Side-chain substitutions in a minibinder for YafP

The target is the putative N-acetyltransferase YafP from Planctomycetales, or possibly one domain of it.

Target sequence: MPDVVPHIRRAQPQECTTISALGIRSKSHWNYSSQMMATFRSELTLLAEDIQKRRVYVVTIDNTIVGYYSLREIDSKAIELEHLFVDPDYLKRGYGSQMFHHAMEVIKSKGFSRLVIQSDPNASGFYEKLGIPLVKKISSSIPGRSIPCFEKILQTD

Starting binder sequence: SAEEERLSRDVTEAWALLDRGDLAAARRLVERVRRDSRRLPGSREFKRFMEKAVRVLFVQIEQAQ

Co-folded model of the target and the binder:
């Protein structure tokens, strides 16, 4: 029998509601307060225009979206991996790593040389295991919360 | 700052009003949040969050009508 093979492709703007719900479900997995979840809901709701303006990719299994990532250009050389989420029901199957490596290929193919990641504190271990340096912590939109920031210089000219 | 904390709580309340179906109150609160956040000196990250939150809330309120 064939193995289940994930497929990574560009998100379509009409998928914005599905993608937003996935990110919000992923955040709620860590049992944040309702007040904090309202803040995350504001940050993670993508409108169709957001998908059109950003590089958003989904990972699918049998046409079901089980994860996504998004890229935001900072300048001509630097890009942020803004979001990277896996549906909680599909955790620990390598989809996060697969999306990260796909993102690296997209970033390099477009000529960016510096990667920036502002990670949920609960997800910082993922980036640490990938060997990406933690360079600082910054203030969150939520008072008293700090966000670990990772940066990686990518091989380019 | 105390102003940033108030605005963050206002965004939370706006989502709560929307969830309860009080769309007129939600819209009035979001309009105030937009005005106040534009005038507040603050970090670039906070102001970016507020701009996104206001945009998202207005769209959600319109879709709920």

Every structure and binding outcome here is predicted by computation, and none has been measured.

1. Q: Is complex formation favoured or disfavoured by Arg9→Gln, Ala53→His and Gln60→Asn in the starting binder? A: Strongly disfavoured, by prediction. The original residues only graze the target, at Gln35, Ser42 and Thr45 respectively, yet the variant cannot be placed reliably. Histidine may need more room than alanine leaves between the proteins, but no single substitution can be blamed. The starting design remains the current lead.

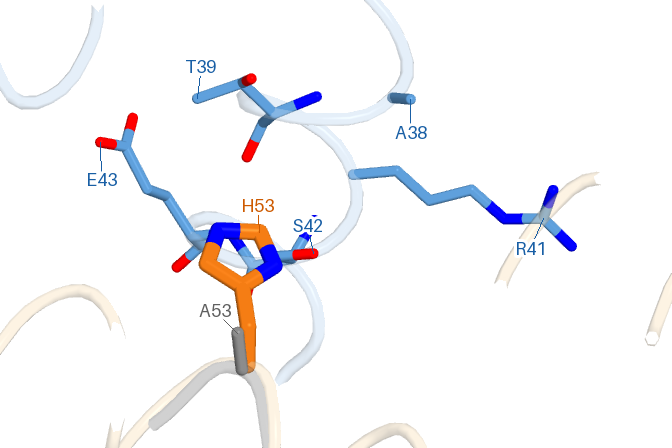
Ala53→His is laid onto the earlier pose near target Ala38, Ser42 and Glu43, with the old side chain gray, the new one orange and target residues blue. Dashes in these pictures mark polar contacts in a single prediction; the text follows the consensus of the predictions, so the two can differ.

2. Q: Is the version with Thr12→Val, Lys52→Arg and Val59→Phe a better binder than the current lead? A: No, they are predicted to be on par. Arg52 hydrogen-bonds to the backbone of target Ser42 and Thr45, where lysine reached Glu43 and Thr45. It adds a salt bridge to target Asp50, though it lies near the target's positive Arg54. Val12 keeps target Ala38 but loses Gln35, and Phe59 still meets target Leu47. Binder Trp15 and Phe49 lose some packing, so gains and losses may cancel. None of these substitutions is kept.

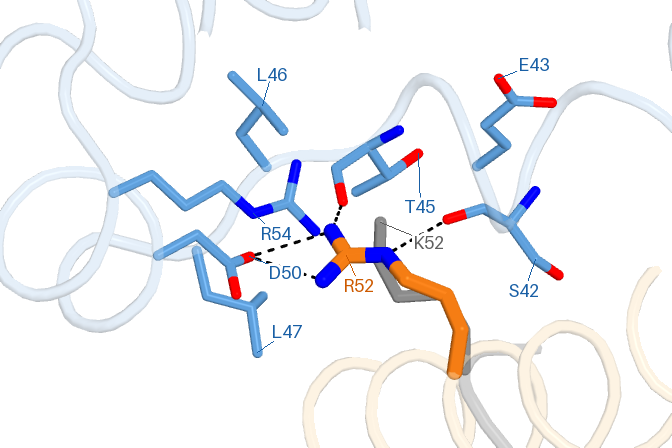
Lys52→Arg is shown with target Ser42, Glu43, Thr45, Asp50 and Arg54.

3. Q: Does Pro41→Arg, in a binder loop, compromise binding? A: It doesn't; predicted binding is stronger. Neither residue touches the target consistently, and some packing is even lost along the binder's first helix, at Glu5, Thr12 and Trp15. The contacts therefore don't explain the gain, although replacing a rigid proline might let the loop settle differently. This variant becomes the current lead.

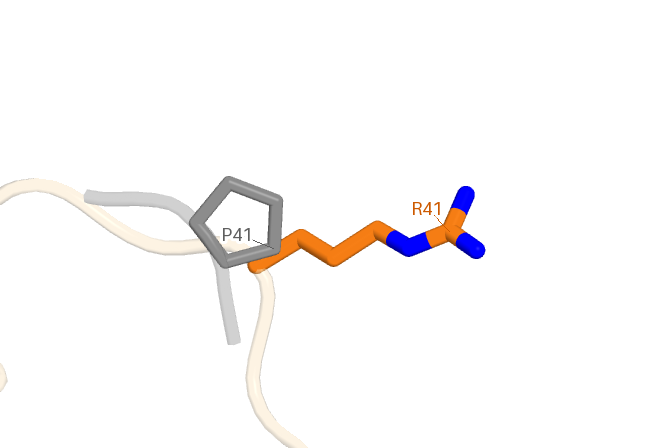
Pro41→Arg is shown, with no target residue near enough to be drawn.

4. Q: Do Phe49→Tyr, Lys52→Phe and Arg55→Asn favour or disfavour the complex? A: They are predicted to disfavour it heavily, and no dependable arrangement emerges. All lie in the binder's third helix. Phe49 rests against target Thr39, Ser42, Glu43 and Ser141, while Lys52 hydrogen-bonds to target backbone. Arg55 lies along target Leu47 and forms salt bridges with Glu49 and Asp50. Removing positive charges beside these acidic residues is a plausible cause, though the effects cannot be separated. The lead stands.

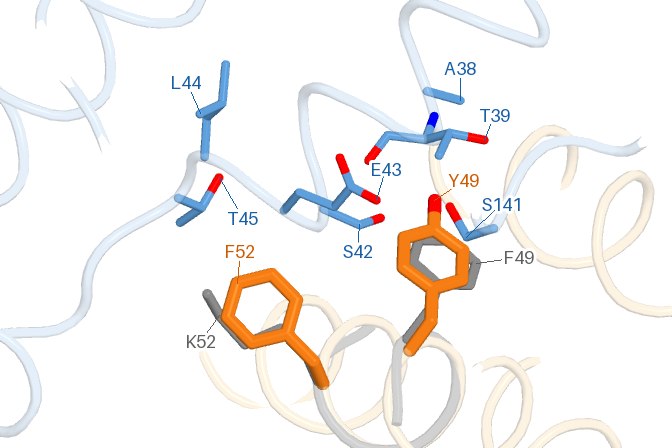
Lys52→Phe and Phe49→Tyr are laid onto the earlier pose beside target Thr39, Ser42, Glu43, Thr45 and Ser141.

5. Q: Would Lys52→Trp alone make a better binder than the current lead? A: No, a far poorer one is predicted, with no trustworthy placement on the target. Lysine's flexible chain delivers a charged amine to the backbone of target Glu43 and Thr45. A broad, rigid, neutral indole probably cannot do the same. Since arginine also reaches target backbone in step 2, the site seems to suit a long, positive hydrogen-bond donor. Lys52 stays.

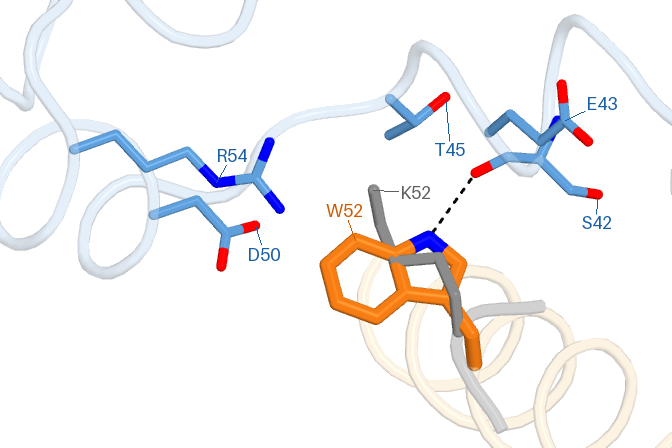
Lys52→Trp is shown with target Ser42, Glu43, Thr45, Asp50 and Arg54.

6. Q: Is binding compromised by Val11→Ala, Val56→Asp and Val59→Ile? A: Yes, severely in the prediction, which finds no convincing bound position. In the lead, Val11 brushes target Ser42, Val56 sits against Thr45, and Val59 against Leu47. Aspartate puts a charge where a nonpolar side chain met the target, which could be costly, but the other substitutions may contribute. The valines are retained.

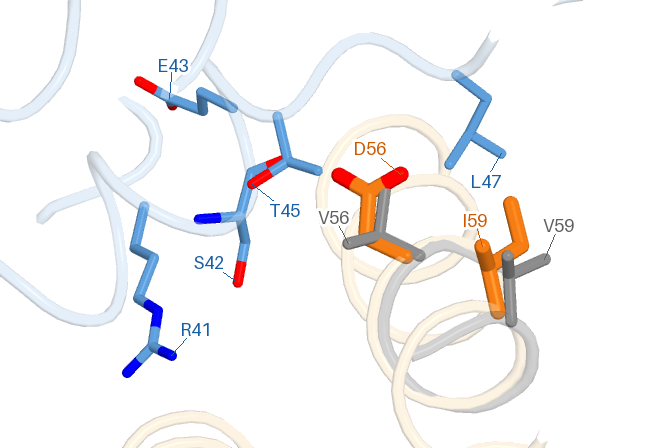
Val56→Asp and Val59→Ile are laid onto the earlier pose near target Ser42, Thr45 and Leu47.

7. Q: Is association favoured or disfavoured by Val56→Ser? A: Sharply disfavoured, according to the model, which can no longer seat the binder with confidence. Valine offers its methyl groups to target Thr45, whereas serine is smaller and polar. Since even an uncharged replacement does such damage, nonpolar contact probably matters here, in keeping with the aspartate result in step 6. Val56 stays.

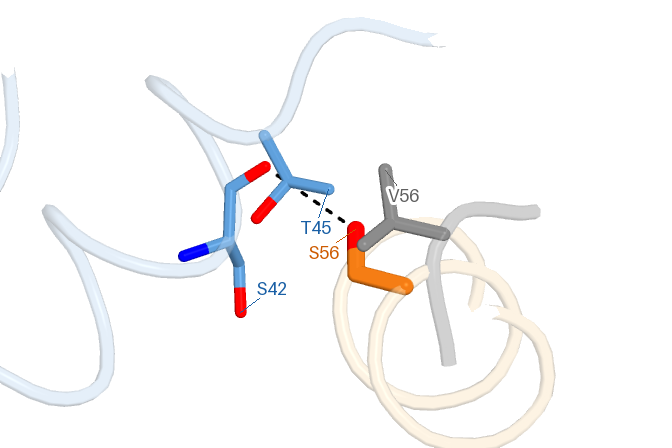
Val56→Ser is shown with target Ser42 and Thr45.

8. Q: How does the Phe49→Trp version compare with the current lead? A: It is predicted to be a poorer binder. Phenylalanine touches target Thr39, Ser42, Glu43 and Ser141, but tryptophan keeps only Thr39. Binder Trp15 also loses its contact with target Ala38. The larger ring appears to fit this spot less well and to disturb the neighbouring helix. The substitution is dropped.

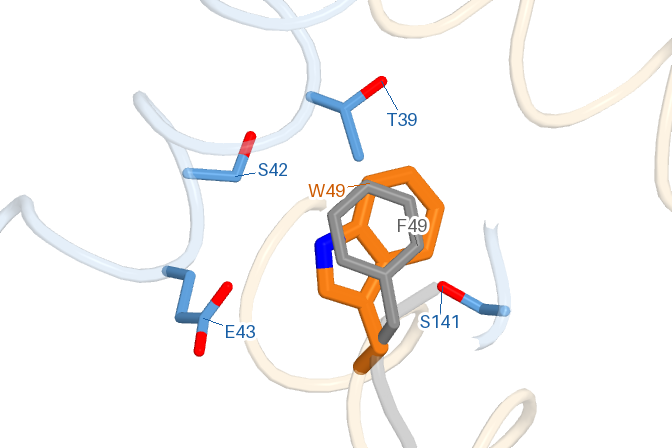
Phe49→Trp is shown with target Thr39, Ser42, Glu43 and Ser141.

9. Q: Does Trp15→Glu compromise binding? A: Yes, predicted binding falls steeply. From the binder's first helix, tryptophan covers target Ala38 and Arg41 and hydrogen-bonds to Ser42. Glutamate keeps only the packing against Arg41, with no salt bridge despite their opposite charges. Binder Thr12 and Phe49 lose contacts too, while Val56 gains one with target Leu47. The indole's broad face seems to steady the binder on this target helix, and it is retained.

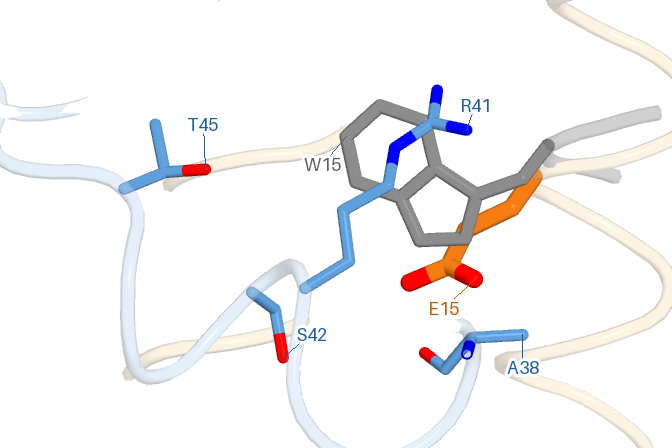
Trp15→Glu is shown with target Ala38, Arg41 and Ser42.

10. Q: Does Val59→Met favour or disfavour complex formation? A: It strongly disfavours it in the prediction. Valine nestles against target Leu47, which the longer methionine only skims. Binder Arg55 loses its salt bridge to target Asp50, although Thr12 gains contact with target Gln35 and Trp15 hydrogen-bonds to the backbone of Ala38. Being nonpolar is apparently not enough at this position, where a compact shape may matter too. Val59 stays.

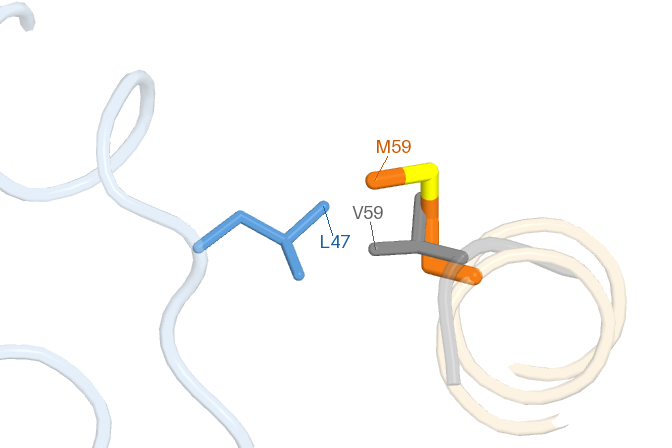
Val59→Met is shown with target Leu47.

11. Q: Is the Arg48→Gln version a better binder than the current lead? A: No, their predicted binding is much the same. Binder Arg48 sits near another positive side chain, target Arg72. Glutamine removes that pairing and makes no lasting contact of its own. Any repulsion was presumably weak, as it often is between flexible charges surrounded by water. The lead keeps Arg48.

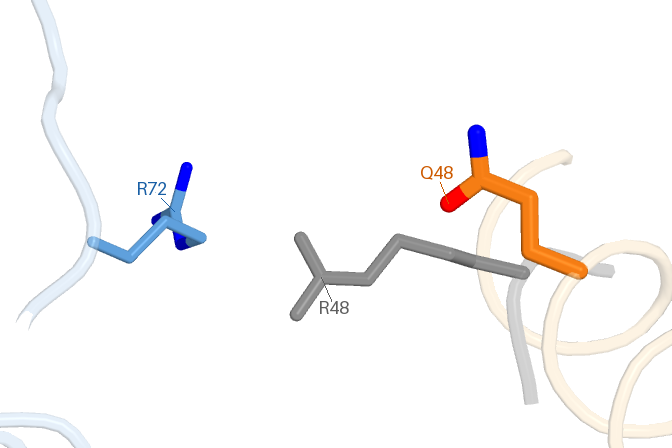
Arg48→Gln is shown with target Arg72.

12. Q: Does Val59→Phe, taken alone, compromise binding? A: Yes, binding is predicted to weaken, though less than with methionine. Both valine and phenylalanine lie against target Leu47, so the contacts don't account for the decline. A preference for a compact side chain would fit both results. This substitution was also part of the neutral combination in step 2, where its companions may have offset it. Valine is kept.

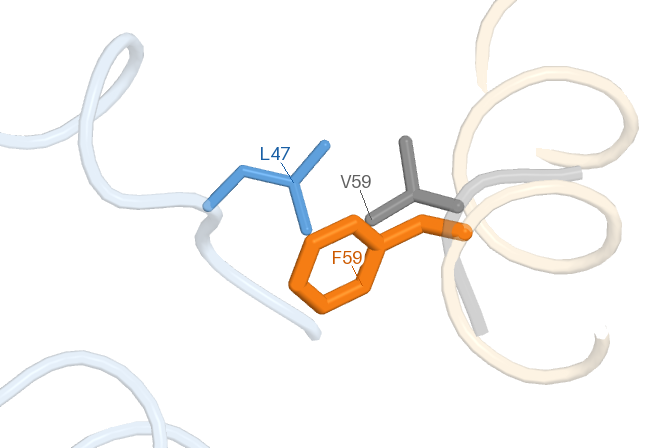
Val59→Phe is shown with target Leu47.

13. Q: Is the complex favoured or disfavoured by Val11→Asn, Thr12→Ile and Trp15→Thr? A: Greatly disfavoured, as modelled. Asn11 only brushes target Thr39 and Ser42, and Ile12 meets Gln35 where threonine met Ala38. Thr15 keeps target Arg41 but gives up Ala38 and the hydrogen bond to Ser42. Binder Phe49 loses most of its packing, although Lys52 gains a salt bridge to target Asp50 and Val56 reaches Leu47. The resemblance to step 9 suggests that losing tryptophan contributes, without isolating it here. The lead is unchanged.

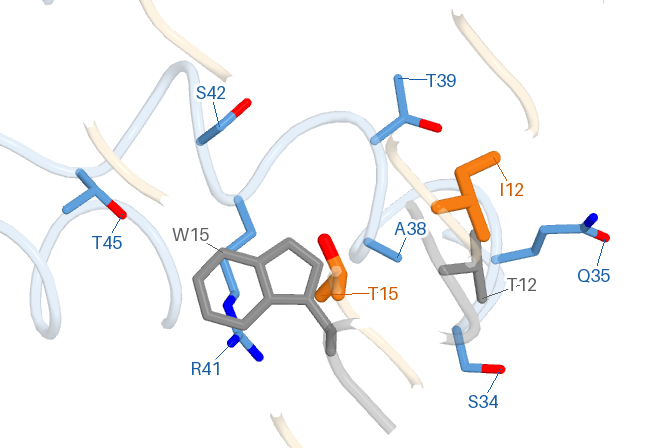
Trp15→Thr and Thr12→Ile are shown with target Gln35, Ala38, Arg41 and Ser42.

14. Q: Do Val11→Leu, Phe49→Ile and Val56→Phe give a better binder than the current lead? A: No, a much poorer one is predicted, with no reliable bound structure. Every replacement is nonpolar, but each changes shape. Leucine is longer near target Ser42, isoleucine replaces the flat ring beside Thr39 and Glu43, and phenylalanine adds bulk at Thr45. Poor fit is a reasonable guess, though we cannot say where. None is adopted.

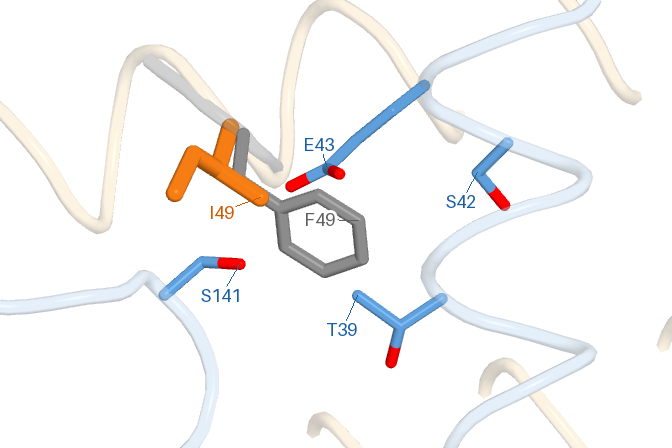
Phe49→Ile is laid onto the earlier pose among target Thr39, Ser42, Glu43 and Ser141.

15. Q: Do Leu40→Tyr, Phe49→Gly and Lys52→Arg compromise binding? A: They don't; predicted binding is far stronger. Binder position 40, in a loop, stays clear of steady contact either way. Gly49 gives up the ring's packing and only grazes target Ser141. Arg52 hydrogen-bonds to the backbone of target Ser42 and Thr45 and adds a salt bridge to Asp50, while still lying near Arg54. Binder Glu4 and Phe46 now reach target Pro143, and Ser8 reaches Gln35. Removing the ring may let the binder settle differently, but the credit belongs to the set, especially as Arg52 came with no net gain in step 2. This variant becomes the current lead.

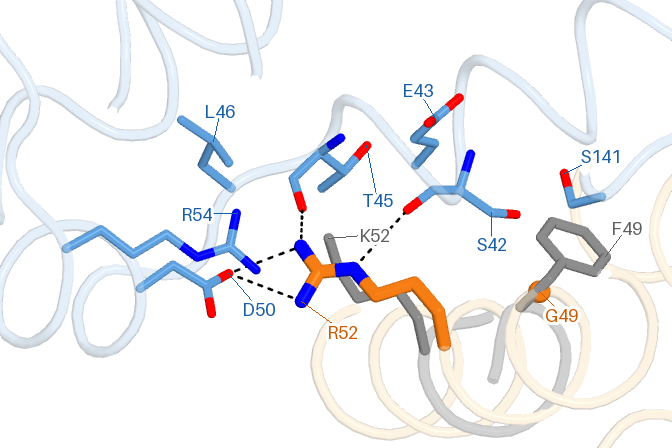
Lys52→Arg and Phe49→Gly are shown with target Ser42, Glu43, Thr45, Asp50, Arg54 and Ser141.

16. Q: Is complex formation favoured or disfavoured by Phe46→Met? A: Disfavoured, by prediction. Phenylalanine, in the binder's third helix, leans on Pro143 in a target loop. Methionine loses that contact and merely brushes target Ser141. Aromatic faces pair well with proline rings, which probably explains why a flexible nonpolar chain is a weaker substitute. Phe46 stays.

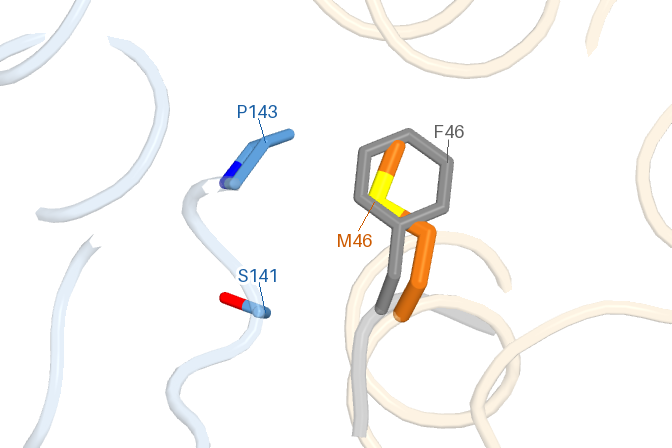
Phe46→Met is shown with target Ser141 and Pro143.

17. Q: Is the Gly49→Gln version a better binder than the current lead? A: No, it is predicted to be poorer. Glutamine turns a faint touch on target Ser141 into a hydrogen bond, but binder Glu4 and Phe46 both lose target Pro143. Those contacts were also absent from the preceding lead, with its Phe49. A sizeable side chain here may hold the target loop away, costing more than the hydrogen bond returns. Glycine is retained.

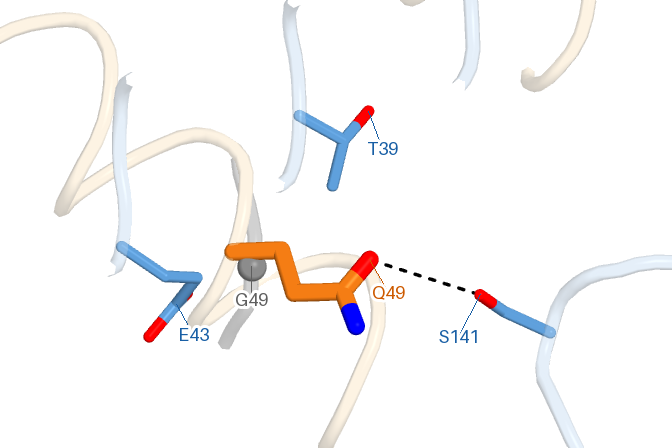
Gly49→Gln is shown with target Thr39, Glu43 and Ser141.

The best design overall comes from step 15 and carries Leu40→Tyr, Pro41→Arg, Phe49→Gly and Lys52→Arg. It is predicted to bind far better than the starting design, with a confidently modelled interface.

Final binder sequence: SAEEERLSRDVTEAWALLDRGDLAAARRLVERVRRDSRRYRGSREFKRGMERAVRVLFVQIEQAQ

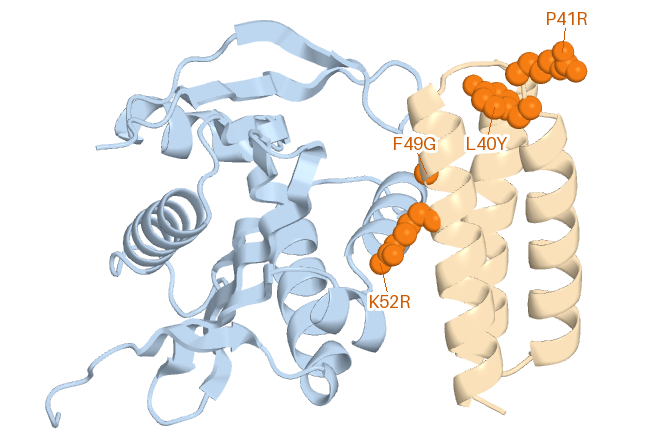
The whole final complex is shown with the target pale blue, the binder pale orange and the side chains that differ from the start as orange spheres.

What does this target want from a binder? Along its helix from Gln35 to Ser42, the predictions favour a broad aromatic hydrogen-bond donor, binder Trp15, covering target Ala38 and Arg41 and bonding to Ser42. Binder Ser8 and Thr12 rest alongside, and Asp19 forms a salt bridge with target Arg41, though none of these is tested alone.

At target Thr45 and Leu47, the predictions favour compact nonpolar side chains, binder Val56 and Val59. Beside them belong long positive ones: binder Arg52 reaches target backbone and Asp50, while Arg55 pairs with target Glu49 and Asp50.

At the target loop around Pro143, the predictions favour an aromatic ring at binder position 46, joined by Glu4, with Glu45 against target Ser139 and Ser140. Glycine is preferred to glutamine at binder position 49, apparently because it leaves room. Arginine is favoured over proline at binder position 41, for reasons the contacts do not reveal.

The predictions argue against replacing binder Trp15 with a smaller polar residue, or placing tryptophan at 49 or 52, methionine at 46, a polar side chain at 56, or a long or bulky one at 59. A new hydrogen bond is not expected to help if it displaces good packing nearby.